Side-chain changes in a minibinder against DNA repair protein RadC

The surface of RadC that the binder covers is mostly helical, a patch of aliphatic and aromatic side chains bordered by charged residues and loops. The binder is a helical protein of 75 residues. All structures and outcomes here are computed, with each mutation's effect inferred from a modelled interface rather than measured.

Target sequence: MSNKPRRETRRSQILRVFTENGSTFDGMSQSVIMEEIMLNFIIDEDRAARCADFLIARFGTVKRVLSATIDEICEGGVVTEKEAGGIRLVSAFMTRVLLERFKKPIKFDDLNTLTDYLKALYSLECREKLYMFSVDKKGFLKHRRLISEGTYSNVQVDFGQISKFMFNEPSGRFIITHNHPNASCTPSSGDISSTAYIKNRALELGGEMAAHYIIGADGITRVPEEFNYAEFLFNRDKWKE

Starting binder: SEQRERTRAAAKARAAGVPEQYRGLVDELMEVLLDQDDNPEIVERRFSFLVDFVEIVATPEFERLMRRLSGRDPS

Predicted structure:
Amino acid sequence: MSNKPRRETRRSQILRVFTENGSTFDGMSQSVIMEEIMLNFIIDEDRAARCADFLIARFGTVKRVLSATIDEICEGGVVTEKEAGGIRLVSAFMTRVLLERFKKPIKFDDLNTLTDYLKALYSLECREKLYMFSVDKKGFLKHRRLISEGTYSNVQVDFGQISKFMFNEPSGRFIITHNHPNASCTPSSGDISSTAYIKNRALELGGEMAAHYIIGADGITRVPEEFNYAEFLFNRDKWKE
Amino acid sequence: SEQRERTRAAAKARAAGVPEQYRGLVDELMEVLLDQDDNPEIVERRFSFLVDFVEIVATPEFERLMRRLSGRDPS
Repeated sequence: MSNKPRRETRRSQILRVFTENGSTFDGMSQSVIMEEIMLNFIIDEDRAARCADFLIARFGTVKRVLSATIDEICEGGVVTEKEAGGIRLVSAFMTRVLLERFKKPIKFDDLNTLTDYLKALYSLECREKLYMFSVDKKGFLKHRRLISEGTYSNVQVDFGQISKFMFNEPSGRFIITHNHPNASCTPSSGDISSTAYIKNRALELGGEMAAHYIIGADGITRVPEEFNYAEFLFNRDKWKE
Repeated sequence: SEQRERTRAAAKARAAGVPEQYRGLVDELMEVLLDQDDNPEIVERRFSFLVDFVEIVATPEFERLMRRLSGRDPS
């Protein structure tokens, strides 16, 4: 009885997951969607509803729950680690569905196509995530790797991870991307400093960071790759020039 | 095995309207869900929710949403 009428309403509610504003007055619709997700993992409908209400009260929207870490979901002892893992499975599958329409190879400098791809890749993310993509000699993106998630500040990136995957293509070419959730794609000073550091380190190993892109609410931008003079002097031994 | 075949048949019926481009992904999802849980009610519930999402992604309304998010549609 209730499933047939709610299916059309569910479509509208699910579309709201991808907007910046999940409507605070529509909290019941967020709880309904979250309950349906929890019913994937909890047979008892009353418990599933309580978990959903708890998660929506804490995070505000389904999108924020789907982007939360297992530890954050488990905090407070209401949702189990296994159930939190199930929620992460749902978000992983939804992202794969969004990316399914990008079957053709993507050139790293085709900004229109890259913007569409990155909007889909980051559409369920409420926090900053840094991805690396290997690039072949024709400029096509090949392998994608998540390098960092959570707050992406001016803290040294683990270049060991980058160097490990840099040679997935013989050229050693790659790009890095990250998002500014609900914010402008304008680079921070930390973004510029990190970009210069990664570029220079890749060059030392015979690789090439072809670009660093930021996707934001207003589109995409390429991070300036100018040297940070203070950081260059601090790392002078590594440059030998 | 007989229960898994019944669940698979129900899933094929539920997914009949799914566009061809997503059919491979939906088939993969069904097999993942069958491997995770033996309870057919849970498997069917999980599958139905995720197929609803696939059907939404396939609509013109969702396509317009994604283009606005990319900044390529000024209207």

Each trial modifies the running best, initially the starting binder, and is compared with it. Mutated residues belong to the binder, and the partners they contact belong to the target.

Trial 1 introduces Y22M in helix 2, and predicted affinity decreases sharply. The tyrosine lies against target V97 and E100, whereas the variant has no reliably modelled binding arrangement. A flexible methionine probably cannot replace the broad ring at this boundary between nonpolar and charged surface. The mutation is dropped.

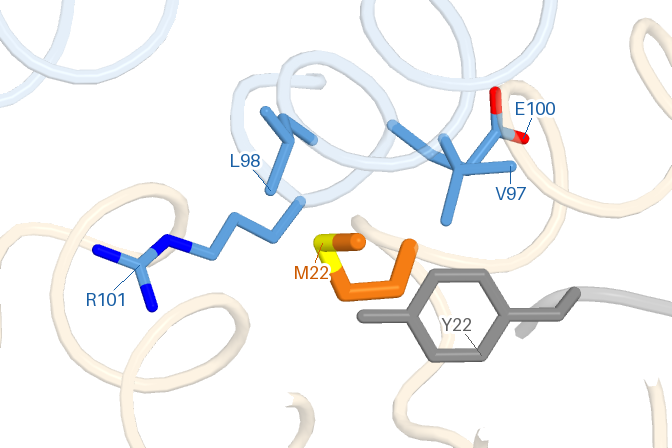
Y22M beside target V97 and E100, with the old side chain in gray, the new one in orange and target residues in blue. Only one of the repeated predictions is pictured each time, with dashes for its possible hydrogen bonds; the text follows the consensus of the predictions, so the two can differ.

In trial 2, L69K in helix 4 is predicted to boost binding. The leucine's backbone hydrogen-bonds to target K119, while the lysine instead bonds to the backbone of target F18. An amine on a long side chain suits a backbone carbonyl, which may outweigh the like charge of nearby target K63. This variant becomes the running best.

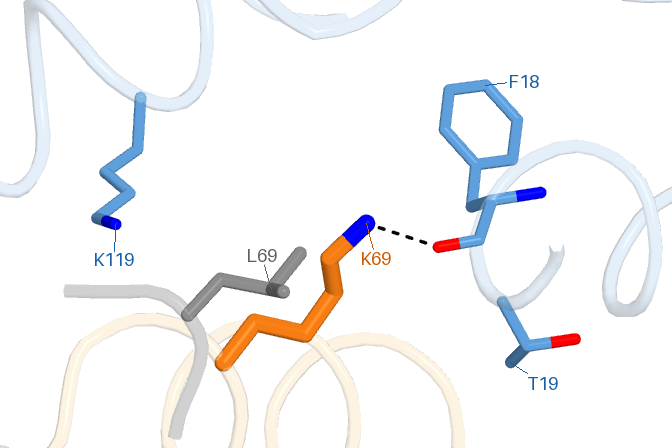
L69K with target F18, T19 and K119.

Trial 3 pairs L25Y in helix 2 with F53Y in helix 3, a combination disfavored by the calculation. Y25 keeps the leucine's partners, F93, R96, V97 and E100. Y53 stays among I14, F18, M94 and V97 and gains a hydrogen bond to the M94 backbone, but loses L98. Binder V32, D37 and R46 also lose their respective contacts with target L89, K82 and F41. A hydroxyl may fit poorly in this greasy pocket, though either tyrosine could be responsible. Neither is kept.

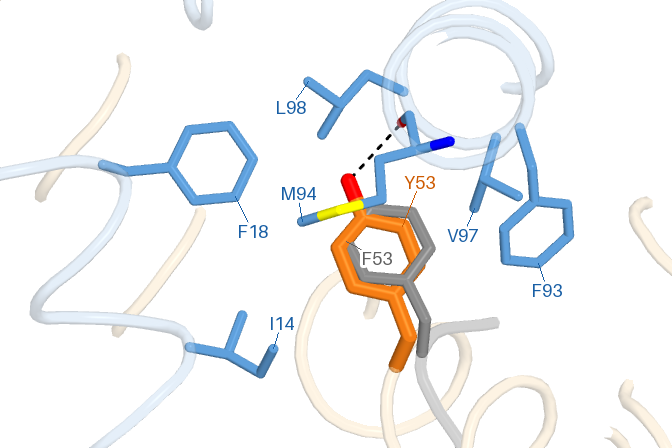
F53Y among target I14, F18, M94, V97 and L98.

Trial 4 combines L33Y in helix 2 with E61Y and E63K in helix 4, and is expected to reduce affinity greatly. L33 only grazes target L89, but E61 and E63 form salt bridges with R11 and R101. The variant cannot be placed with confidence and is discarded. Removing both acids and putting a positive charge near R101 is a plausible cause, although the bulkier residue at 33 may contribute.

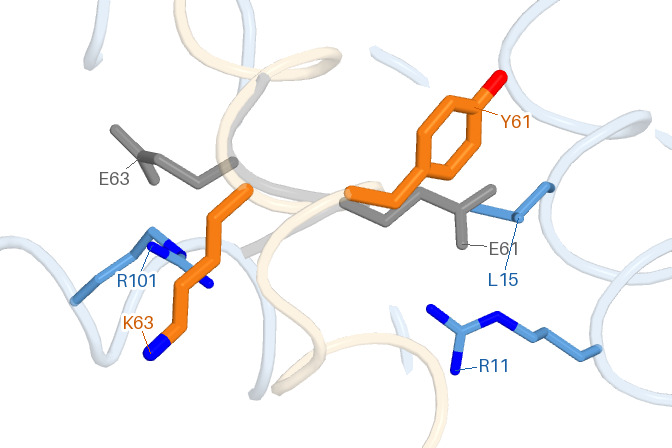
E61Y and E63K near target R11 and R101.

With Y22R and L29H, both in helix 2, predicted affinity decreases steeply in trial 5. The original side chains cover target V97, E100 and F93, and no dependable complex emerges without them. Polar replacements presumably suit this largely nonpolar stretch poorly, even with E100 available to pair with arginine. Both are rejected.

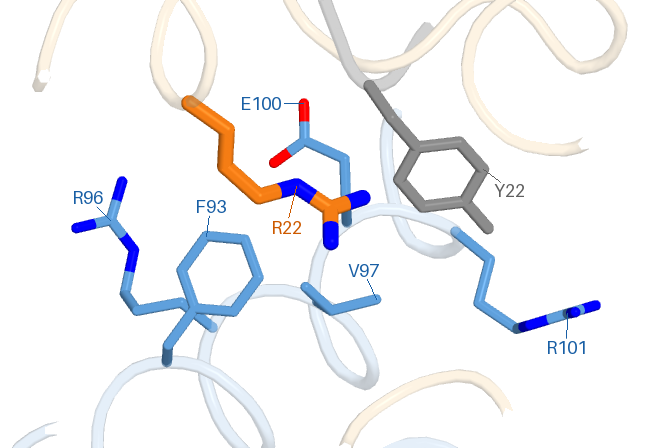
Y22R near target V97, E100 and R101.

Trial 6 makes L25R and L33P in helix 2 and A58F in helix 3, and is strongly disfavored by the calculation. L25 sits on F93, R96, V97 and E100, while L33 and A58 just brush L89 and R101. The variant's placement is uncertain, so it shows no trustworthy new contacts. A positive charge beside R96, a proline within a helix and a ring in place of a methyl group could each do harm. None is retained.

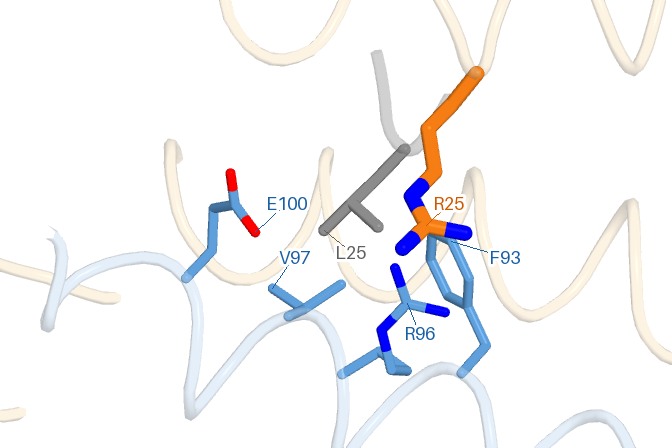
L25R beside target F93, R96, V97 and E100.

In trial 7, I42S, L50V and A58Y, all in helix 3, are predicted to diminish binding severely. I42 ordinarily meets target I43, and L50 meets V90 and F93. The model finds no convincing fit for the variant, perhaps because smaller residues withdraw nonpolar surface while tyrosine crowds the region near R101. The running best stands.

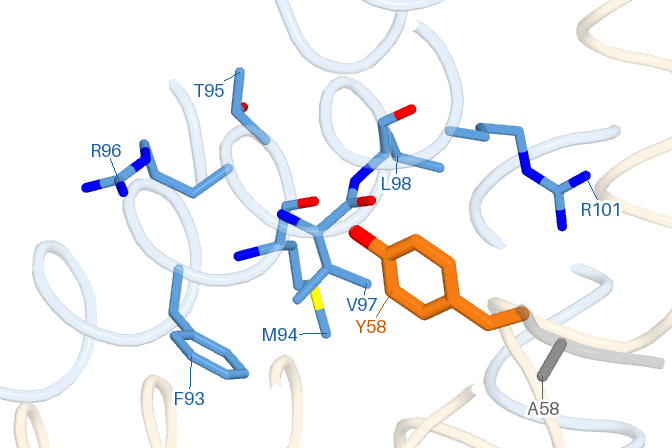
A58Y near target V97, L98 and R101.

Trial 8 places R72F in the C-terminal loop and leaves predicted affinity about the same. A salt bridge to target D116 gives way to a glancing contact with K119, and binder F49 and E63 lose contact with target R10 and R101, respectively. These peripheral interactions appear to matter little here. The mutation is not adopted.

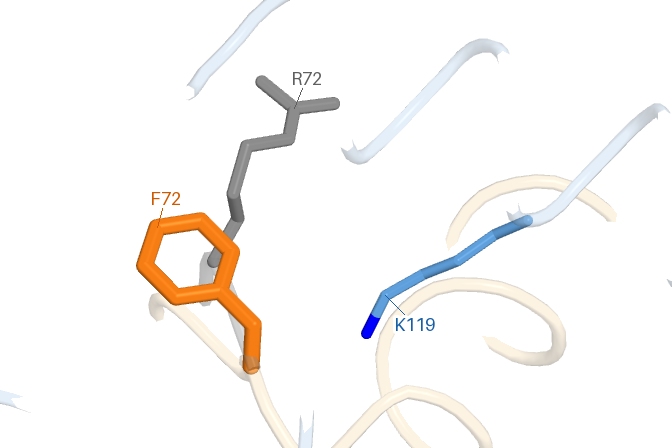
R72F beside target K119.

Trial 9 brings together L25I in helix 2 with L50F and D52A in helix 3, with essentially no change in expected affinity. I25 loses F93 but keeps its other partners, and the larger F50 reaches L89 in addition to V90 and F93. A52 still touches R10 but cannot form the aspartate's salt bridge, while binder F49 gains target V90. Gains and losses may cancel, and the set is not carried forward.

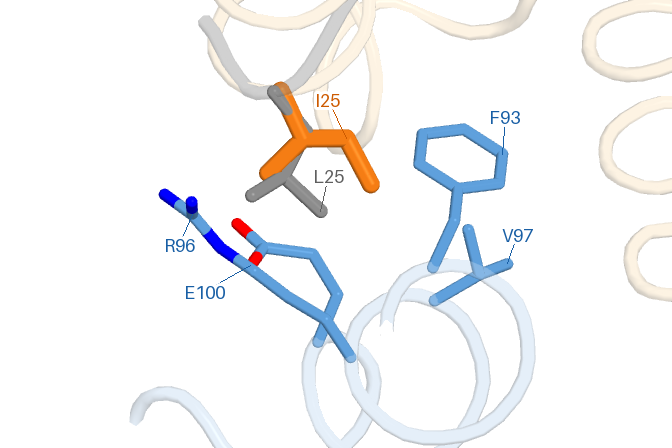
L25I with target F93, R96, V97 and E100.

V54R in helix 3, the mutation of trial 10, is expected to reduce affinity drastically. The valine nestles against target F93 and V97, and the arginine variant yields no credible bound structure. A long, charged side chain probably finds neither room nor a compensating partner in this nonpolar center. Valine stays.

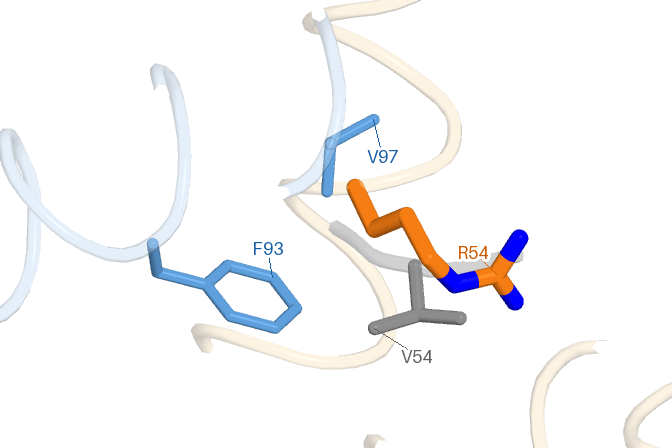
V54R against target F93 and V97.

Trial 11 tests S70T in the C-terminal loop, and the calculation is roughly indifferent. Threonine's extra methyl group turns a marginal contact with target K119 into closer packing, while binder E61 loses its salt bridge to target R11. Either small hydroxyl residue seems acceptable, and serine is kept.

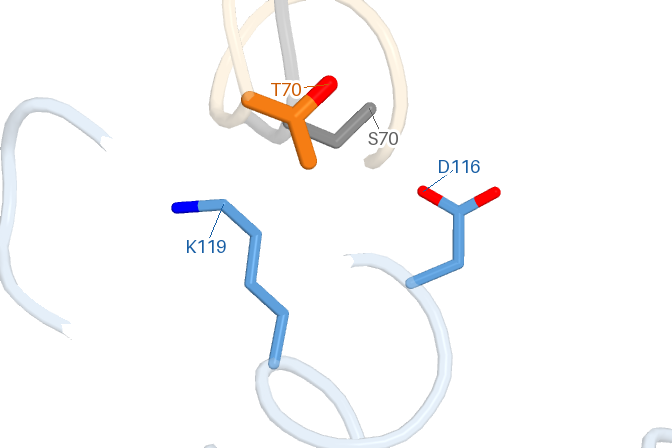
S70T near target D116 and K119.

For trial 12, Y22H in helix 2 joins E61R and F62L in helix 4, and predicted affinity decreases by a wide margin. The mutations shrink the ring over V97 and E100, reverse the charge facing R11, and remove the aromatic group lying on L15, F18 and L98. With the variant's position unresolved, their contributions cannot be separated. All are discarded.

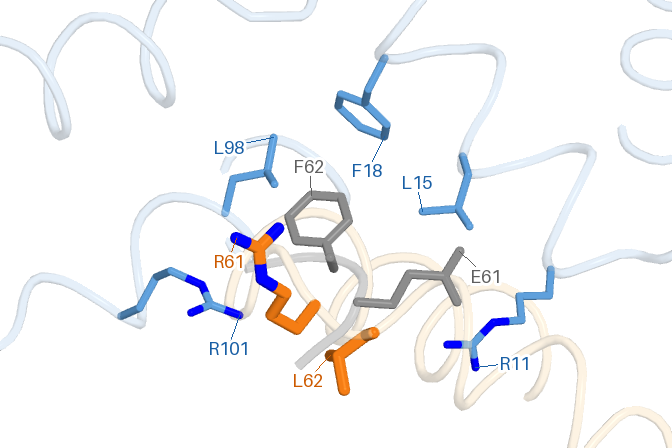
F62L and E61R near target R11, L15, F18 and L98.

Trial 13 combines I42V and R46K in helix 3 with R72P in the C-terminal loop, and is favored by the calculation. V42 still touches target I43. K46 keeps N40 and F41 but lacks the arginine's hydrogen bond to the N40 backbone, and P72 trades the D116 salt bridge for a light touch on D218 and G219. These contacts do not explain the gain, though proline may stiffen the loop. The variant becomes the running best.

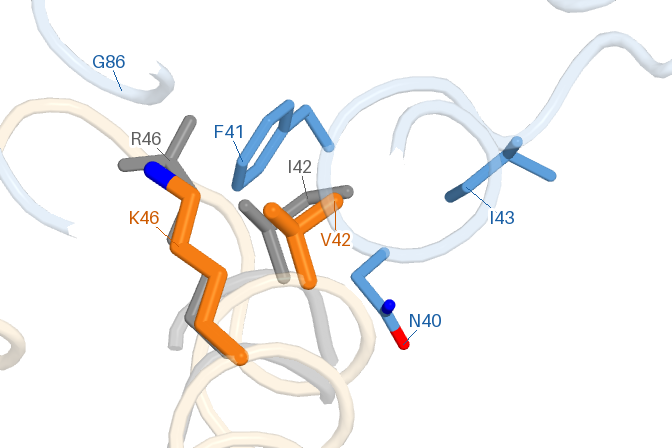
I42V and R46K with target N40, F41 and I43.

In trial 14, V42I and K46M in helix 3 are expected to enhance affinity. The restored isoleucine reaches target F41 as well as I43, and methionine extends beyond the lysine's partners, N40 and F41, to L89 and V90. An uncharged, flexible chain plausibly suits this hydrophobic recess, but the credit belongs to the pair. Both are carried forward.

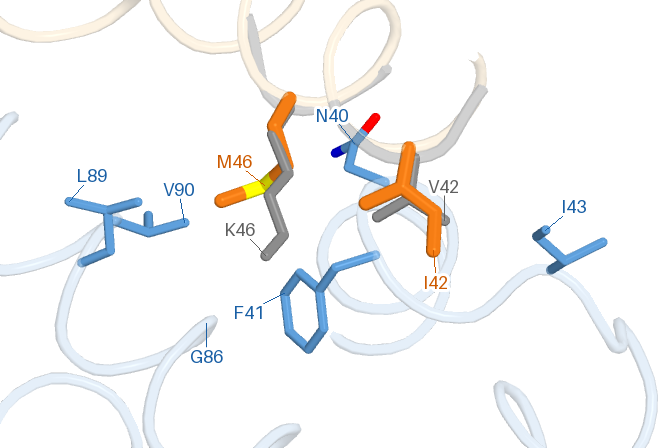
K46M and V42I among target N40, F41, I43, L89 and V90.

Trial 15 introduces Y22K in helix 2 and P72R in the C-terminal loop, which together are predicted to diminish binding. K22 makes no persistent contact where tyrosine covered V97 and E100, and neighboring binder Q21 loses target E100 and K103. Binder F49 also loses target I37. R72 exchanges packing on D218 for the D116 salt bridge, and binder V32 and L33 gain target F93, evidently without compensating. Loss of the tyrosine is a likely cause, consistent with trial 1, though it is not isolated here. Neither mutation is kept.

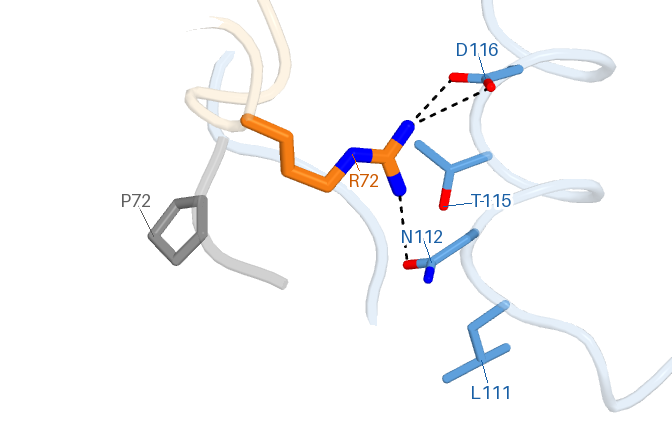
P72R near target N112, T115 and D116.

The overall best is the design from trial 14, which differs from the start by R46M, L69K and R72P. It has a confidently modelled interface and is strongly favored over the starting binder by the calculation.

Final binder: SEQRERTRAAAKARAAGVPEQYRGLVDELMEVLLDQDDNPEIVERMFSFLVDFVEIVATPEFERLMRRKSGPDPS

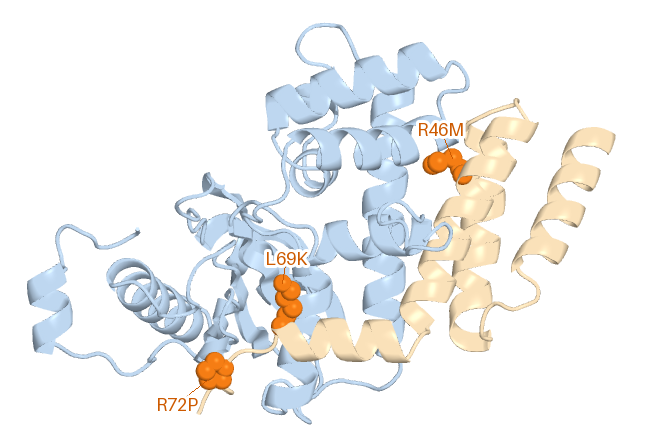
The whole final complex, with the target in pale blue, the binder in pale orange and side chains that differ from the start as orange spheres.

The predictions favor a binder that covers RadC's hydrophobic patch with nonpolar side chains. Binder F49, F53, I56 and F62 lie across the region formed by target I14, L15, F18, M94 and L98, while binder L25, L29, L50 and V54 gather around target F93 and V97. The clearest preferences, from single mutations, are for tyrosine at 22, compact valine over arginine at 54, and lysine over leucine at 69. Isoleucine at 42 and methionine at 46 are favored together, covering target F41, I43, L89 and V90.

At the rim, binder acids E28, D52, E61 and E63 complement target arginines, although individual salt bridges can be lost with little predicted cost. The loop at 70 and 72 tolerates some variety. The predictions argue against replacing Y22 or burying charge in the center and, less firmly because these changes came in groups, against a hydroxyl at 53, large rings at 58, proline within helix 2 and positive charges at 61 or 63.